# Reading a minibinder's interface with a YCII-related protein

The target is a YCII-related domain-containing protein from the fungal family Fomitopsidaceae, possibly just one domain of it. Its binding site is a helical face bordered by a strand and a loop.

Target sequence: MALQPISGTVTAHEAGPHVQLSGSRSDSSVMRKQRSPKMSQANLTLSYYVWAPDSKAGDVAQKRQAILAEHTEWITARRADGSVLYGGAILAKDVKLPLASNPEIAGTILIVKADSQEAARKLVEQEPYYKAGVWDTSDIKVAPVLSRA

Starting minibinder: GMSFDEIMQPIEILLSMGPSREELEDALEWIEEQQRENGRRFSPEQRRIVERAIRAIQRMIRAMDNQ

Predicted starting complex, target first:
């Protein structure tokens, strides 16, 4: 297991007061003092998952080809400066390796390093496929990812 | 001969995966060969797309040499 769910990020020794709508306070006081098991903060990384499906427009394959150079250079620069940790093509259909033919691309997946989810979305909005409408910009998903390095 | 789409599709796949310097060099040699063998059949726009891809690959290789 490379990753484990983390319930709470309590690094302080005590949690703040809680409100219970009913019930005894004695057991609640004990649970409030230790809300979760201790967890090492060492090597925790925060990144952002980007799922960018292609637009359904009929000319999207032509657009991809037309600006492939710009897209590739952007990704290369962002890999070099550390803002893109991972990138890959999302395929339209399942495949087996080794590839027997060139699969159809249906979108892009990225893992990006950013200071916030909003910053990650702003980074994605600079991407040439975003700007040119290769991606379905209304359906792009950006979500935080917590993992251990 | 290979069509424009048959040439560009494997290049798109390769470039989407963060290729190594060696893979970029192999791709450059391959796409230049395809341009020589098949380029007379490309439209002016298709030729421009292939040329831009070639230049992007060359710039990526040069950038790796300067790091």
């Amino acid at each position: 297991m490379a990753l484990q769910p983390i319930s709470g990020t309590v690094t302080a020794h005590e949690a703040g007061p809680h409100v219970q709508l009913s019930g005894s306070r004695s057991d609640s006081s004990v649970m409030r003092k230790q809300r979760s098991p201790k967890m090492s903060q060492a090597n925790l990384t925060l990144s952002y998952y980007v799922w960018a499906p292609d637009s359904k427009a009929g000319d999207v394959a032509q657009k991809r080809q037309a600006i492939l150079a710009e897209h590739t250079e952007w990704i290369t620069a962002r890999r070099a400066d550390g803002s893109v940790l991972y990138g890959g093509a999302i395929l339209a259909k399942d495949v087996k390796l080794p590839l027997a033919s060139n699969p159809e691309i249906a979108g892009t997946i990225l893992i990006v390093k950013a200071d916030s989810q909003e910053a990650a979305r702003k980074l994605v909005e600079q991407e040439p496929y975003y700007k040119a409408g290769v991606w379905d910009t209304s359906d792009i998903k950006v979500a935080p990812v917590l993992s251990r390095a | 001969g290979m069509s424009f789409d048959e040439i560009m599709q494997p290049i798109e796949i390769l470039l989407s995966m963060g290729p190594s310097r060696e893979e970029l060099e192999d791709a450059l040699e391959w796409i230049e060969e395809q341009q020589r063998e098949n380029g007379r059949r490309f439209s002016p726009e298709q030729r421009r797309i292939v040329e831009r891809a070639i230049r992007a690959i060359q710039r990526m290789i040069r950038a790796m040499d300067n790091q």

At the start, binder helix 1 lies against target Q65, L68, T72 and the loop around N102, while helix 3 runs along target Q65 to E73. Below, target residues are labelled as such, and all others are the binder's. Each variant is made from and compared with the baseline, the best design so far. All structures and binding effects are computed rather than measured, and may be mistaken.

## 1. I13M

Q: I13, in helix 1, rests against target P103 and I105. What happens to affinity with I13M?

A: Predicted affinity holds about steady, and the baseline stays. Methionine meets the same partners, suggesting that either hydrophobic side chain suits this patch.

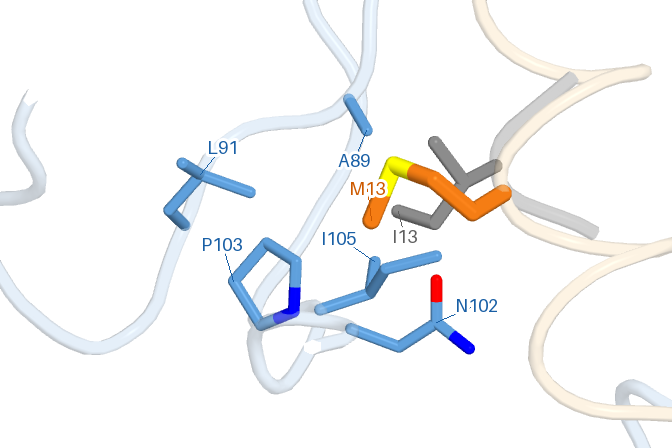
I13M near target P103 and I105, with the old side chain gray, the new one orange and target residues blue. Here and below, any dashes link polar atoms that lie close in one sampled model; some don't hold up in repeat predictions, and the text doesn't count them.

## 2. M60H

Q: M60, in helix 3, leans on target T72. Is binding lost with M60H?

A: Yes, predicted binding declines. The variant cannot be placed reliably on the target; perhaps a polar ring is a poor replacement for a flexible hydrophobic chain.

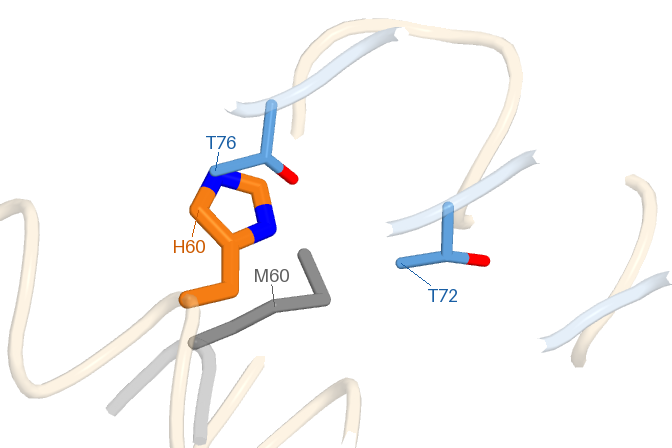
M60H beside target T72 and T76.

## 3. L15M and A56F

Q: L15 in helix 1 contacts target L68 and T72; A56 in helix 3 contacts target A69 and E73. Do L15M and A56F together hurt or help?

A: They hurt predicted binding greatly, leaving the binder's placement uncertain. Phenylalanine may crowd the target helix, but neither substitution is tested alone.

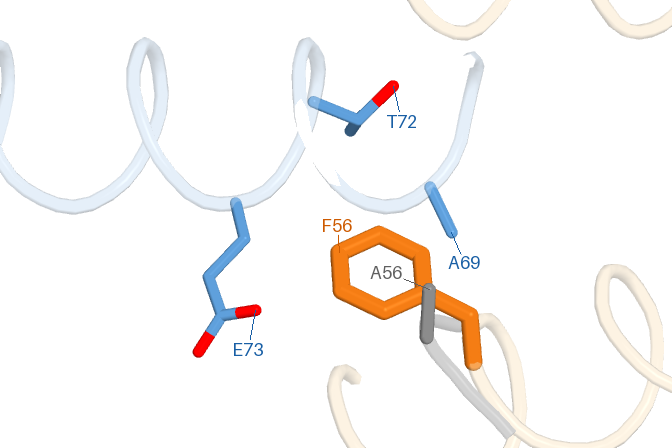
A56F among target A69, T72 and E73.

## 4. Q67E

Q: Q67, at the binder's tail, has no lasting target contact. Is binding preserved, improved or reduced following Q67E?

A: Preserved, by prediction, and the baseline stays. Glutamate finds no stable partner either, so its charge probably matters little.

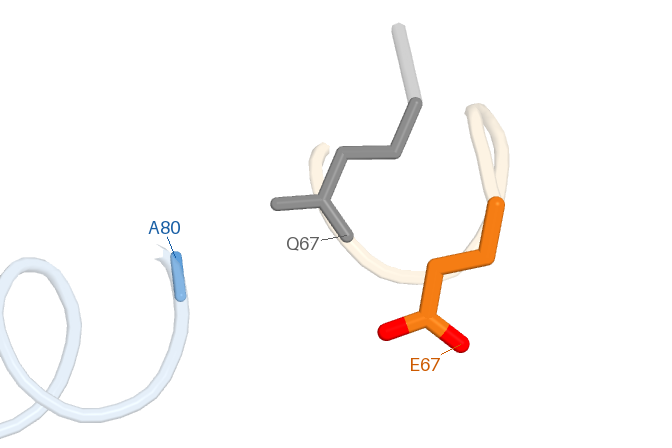
Q67E with target A80.

## 5. D5S

Q: D5, in helix 1, grazes target Q65. What happens to affinity with D5S?

A: Predicted affinity rises, and D5S joins the baseline. Serine also only grazes target Q65, so the contacts leave the gain unexplained.

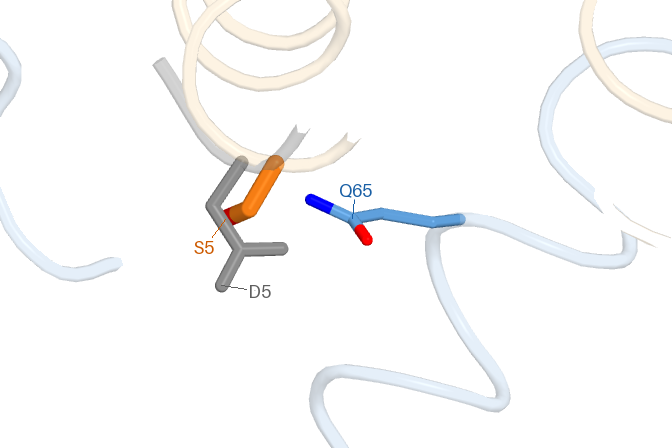
D5S beside target Q65.

## 6. Q9N

Q: Q9, in helix 1, lies against target N102. Is binding lost with Q9N?

A: Yes, modelled binding declines. Asparagine hydrogen-bonds to the target P103 backbone and meets target I105. Other hydrogen bonds appear, but M8 leaves target Q65 and L15 leaves target L68; the lost packing may outweigh them.

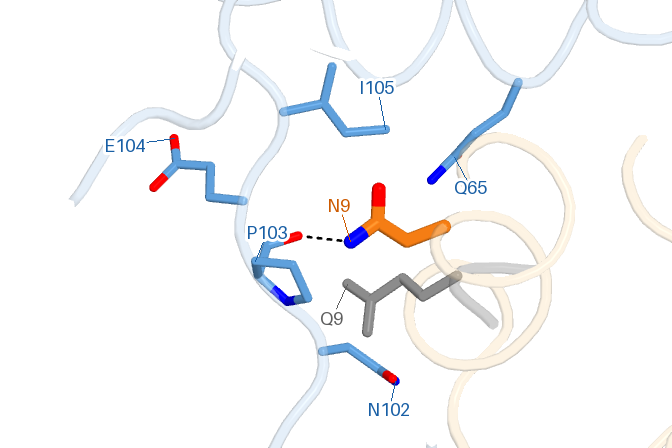
Q9N near target N102, P103 and I105.

## 7. E12K

Q: E12, in helix 1, touches target L68 and I105 and forms a salt bridge with target R64. Does E12K hurt or help?

A: It hurts predicted binding severely, and no dependable bound arrangement emerges. Reversing the charge probably brings repulsion from target R64.

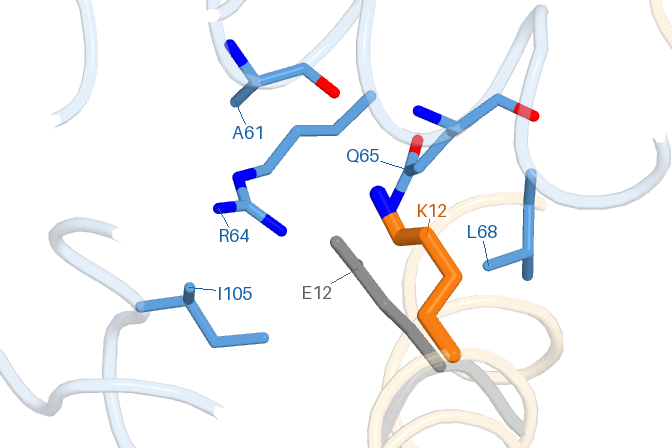
E12K, laid onto the earlier design's pose, near target R64, L68 and I105.

## 8. S16A

Q: S16, ending helix 1, brushes the target strand at G87, G88 and A89. Is binding preserved, improved or reduced following S16A?

A: Predicted binding is preserved, and serine stays. Alanine brushes only target A89, suggesting that the hydroxyl adds little here.

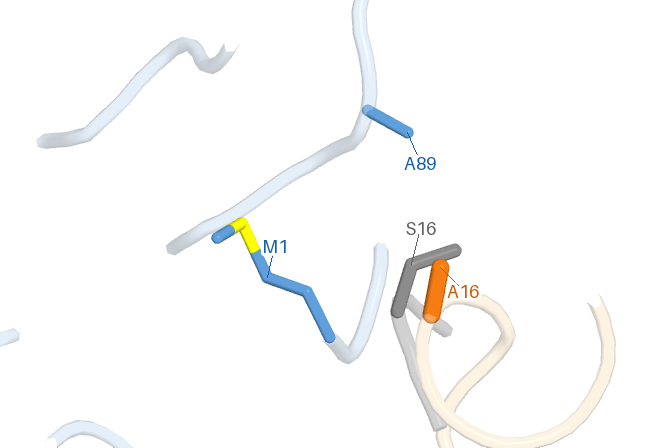
S16A with target M1 and A89.

## 9. A53L

Q: A53, in helix 3, scarcely reaches target A69. What happens to affinity with A53L?

A: Predicted affinity rises sharply, and A53L joins the baseline. Leucine nestles against target L68 and A69, probably filling hydrophobic space that alanine leaves empty. S5 gains hydrogen bonds to target Q65, although E12 loses its salt bridge and M60 its contact with target T72.

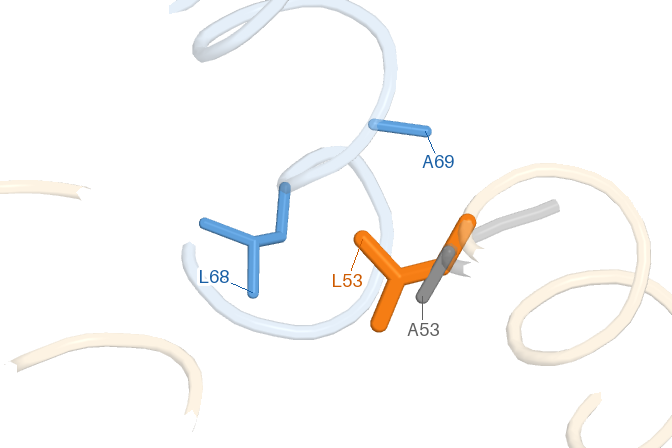
A53L beside target L68 and A69.

## 10. Q9N

Q: With L53 in place, Q9 still touches target N102. Is binding lost with Q9N?

A: Yes, computed binding declines. Asparagine keeps that contact, but the S5 backbone loses its hydrogen bond to target Q65, hinting that the shorter side chain alters how the helix sits.

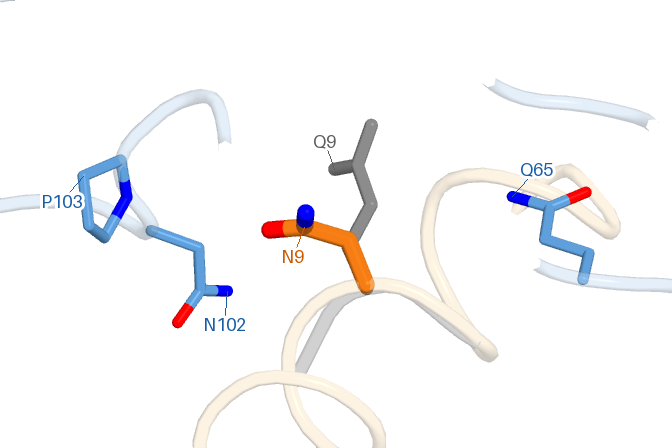
Q9N near target Q65, N102 and P103.

## 11. S20G and R52K

Q: Loop residue S20 has no stable target partner. R52, in helix 3, hydrogen-bonds to the target A66 backbone and forms a salt bridge with target E70. Do S20G and R52K hurt or help?

A: They help predicted binding, and both enter the baseline. Lysine keeps arginine's interactions and adds packing against target A69 and E70. I11 replaces E12 and L15 against target L68, while hydrogen bonds link E12 to target Q65 and the S16 backbone to target H71. Lysine may fit better or glycine may relax the loop; their effects are not separated.

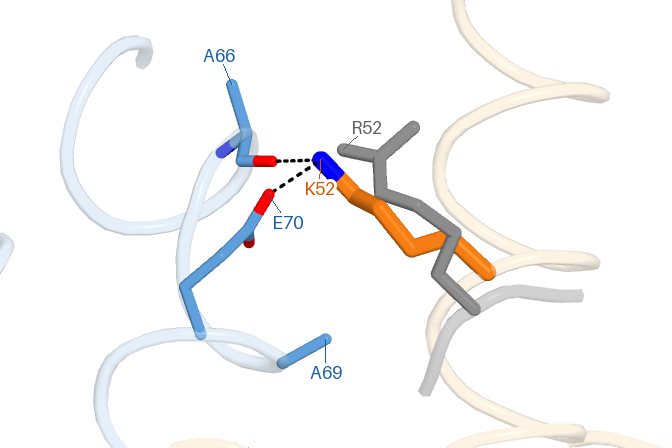
R52K near target A66, A69 and E70.

## 12. G18L and I57L

Q: Loop residue G18 skims target I75 and R79; I57, in helix 3, has no regular target contact. Is binding preserved, improved or reduced following G18L and I57L?

A: Reduced, by prediction. L18 reaches target I75, R79 and Y86, while L57 remains unengaged. Despite gains elsewhere, S16 and M17 lose backbone hydrogen bonds to target H71 and R79, respectively, suggesting a disturbed loop.

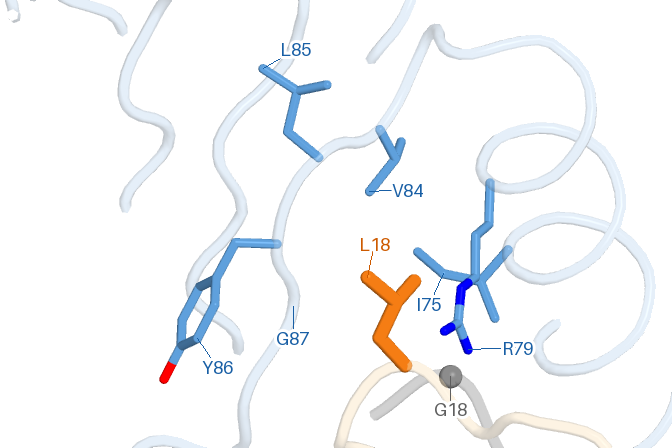
G18L near target I75, R79 and Y86.

## 13. F4H and S16F

Q: In helix 1, F4 grazes target Q65 and the S16 backbone hydrogen-bonds to target H71. What happens to affinity with F4H and S16F?

A: Predicted affinity falls. H4 has no lasting target contact. F16 gives up the hydrogen bond and covers target G88 and A89, while M17 leaves target A89. Crowding is plausible, though either substitution could be responsible.

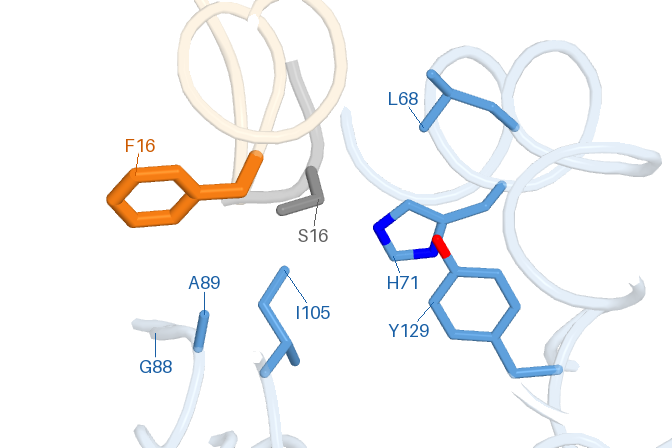
S16F near target H71, G88 and A89.

## 14. P10L

Q: P10, in helix 1, sits against target N102. Is binding lost with P10L?

A: Yes, modelled binding declines. Leucine only brushes target N102, and E12 trades its hydrogen bond to target Q65 for contacts with target R64 and L68. Proline's compact ring may fit this loop better.

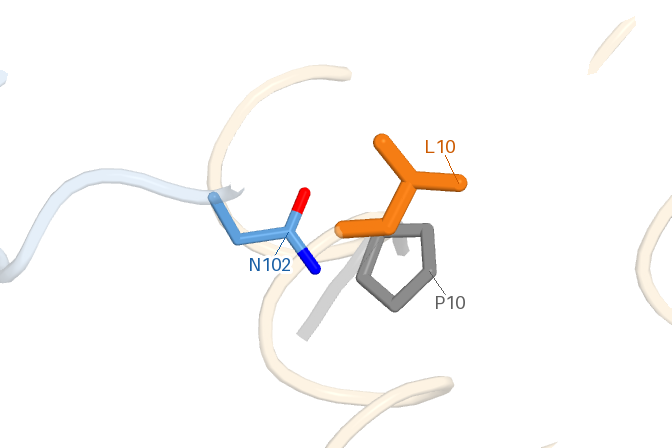
P10L beside target N102.

## 15. G18L

Q: G18 lightly contacts target I75 and R79. Does G18L alone hurt or help?

A: It hurts predicted binding, although leucine spreads across target I75, R79, V84, Y86 and G87. The backbone hydrogen bond to target R79 passes from M17 to P19. Glycine may allow a loop shape worth more than the added packing.

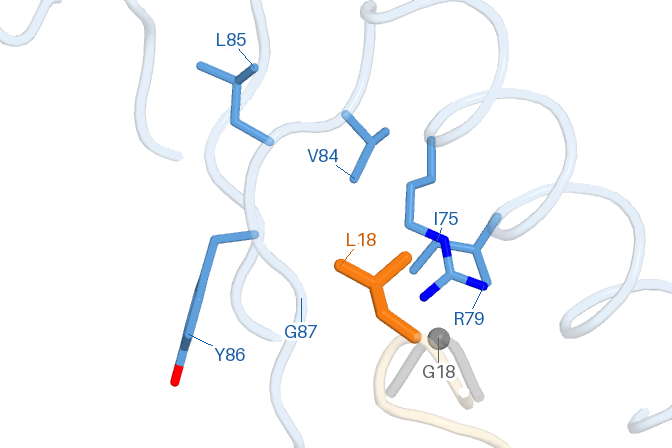
G18L among target I75, R79, V84, Y86 and G87.

## 16. R59A

Q: R59, in helix 3, forms a salt bridge with target E73. Is binding preserved, improved or reduced following R59A?

A: Predicted binding is reduced. Alanine holds no target contact and the binder shifts, rearranging helix 1 packing and losing the hydrogen bond to target H71. The charge pair probably anchors its orientation.

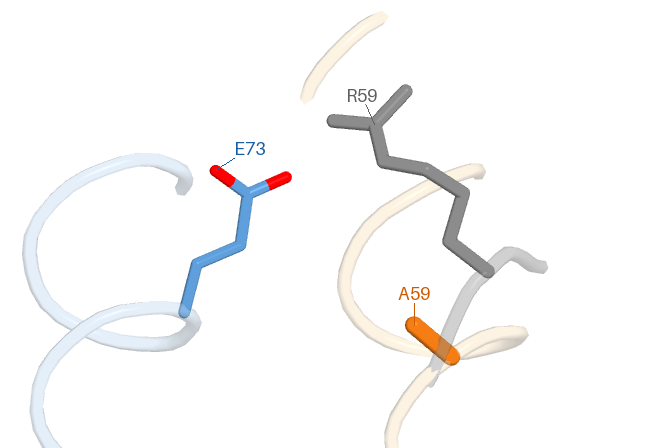
R59A beside target E73.

## 17. Q9N

Q: With G20 and K52 in the baseline, Q9 still meets target N102. What happens to affinity with Q9N?

A: Predicted affinity falls again. Asparagine keeps that partner and hydrogen-bonds to target Q65, but E12 and S16 lose their hydrogen bonds. Declines on three baselines suggest that glutamine's extra reach matters.

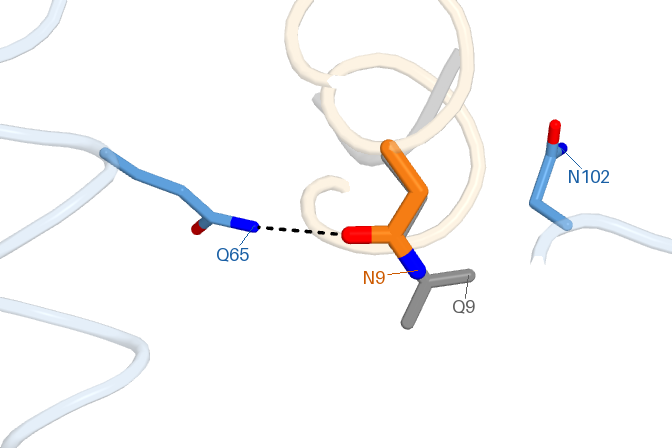
Q9N near target Q65 and N102.

## 18. S16V

Q: S16 hydrogen-bonds through its backbone to target H71. Is binding lost with S16V?

A: Yes, computed binding declines steeply. Valine contacts target A89, but hydrogen bonds to target H71, Q65 and R79 disappear, even as E12 regains its salt bridge. Since alanine is tolerated on an earlier baseline, bulk close to the backbone is the likely problem.

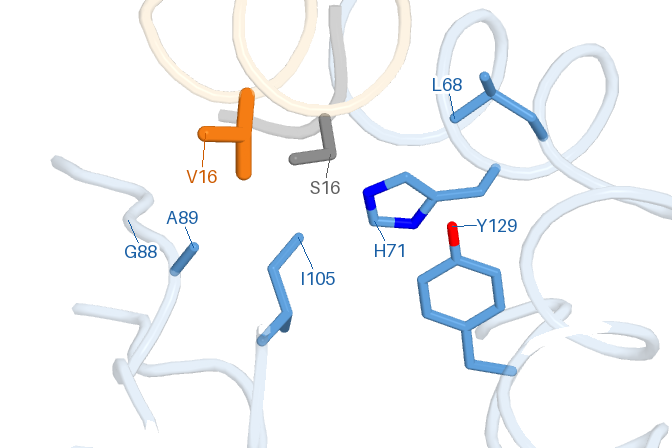
S16V near target H71, G88 and A89.

## 19. M17A and M60I

Q: Loop residue M17 touches target G88 and A89, and its backbone hydrogen-bonds to target R79. M60 now lies across target T72, E73 and T76. Do M17A and M60I hurt or help?

A: Neither, by prediction, so the baseline stays. Isoleucine keeps all of M60's partners, whereas A17 disengages and the S16 hydrogen bond disappears. Those interactions may be dispensable, or the substitutions may offset each other.

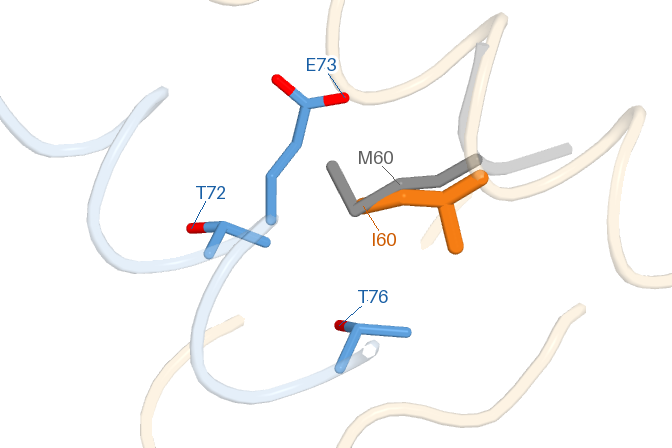
M60I beside target T72, E73 and T76.

## What the target wants

The best design is variant 11, carrying D5S, S20G, R52K and A53L. It is predicted to bind far better than the start, with a confidently modelled interface.

Final sequence: GMSFSEIMQPIEILLSMGPGREELEDALEWIEEQQRENGRRFSPEQRRIVEKLIRAIQRMIRAMDNQ

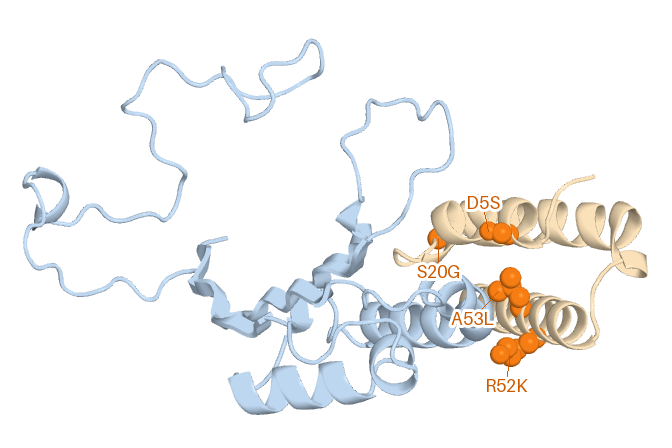
The final complex, with the target pale blue, the binder pale orange and side chains that differ from the start as orange spheres.

On helix 3, the predictions favor leucine at 53 against target L68 and A69, the largest gain seen. They also favor positive side chains at 52 and 59, facing target E70 and E73, and a hydrophobic one at 60 rather than histidine. Position 56 is probably best kept small, though it is never varied alone.

On helix 1, they favor serine at 5 beside target Q65, glutamine at 9 and proline at 10 against target N102, and isoleucine or methionine at 13 against target P103 and I105. Glutamate suits 12, a small residue suits 16, and glycine suits 18 in the following loop.

The predictions argue against lysine at 12, asparagine at 9, and bulk at 16 or 18. Extra contacts alone are a poor guide, because they can cost interactions that the binder already makes.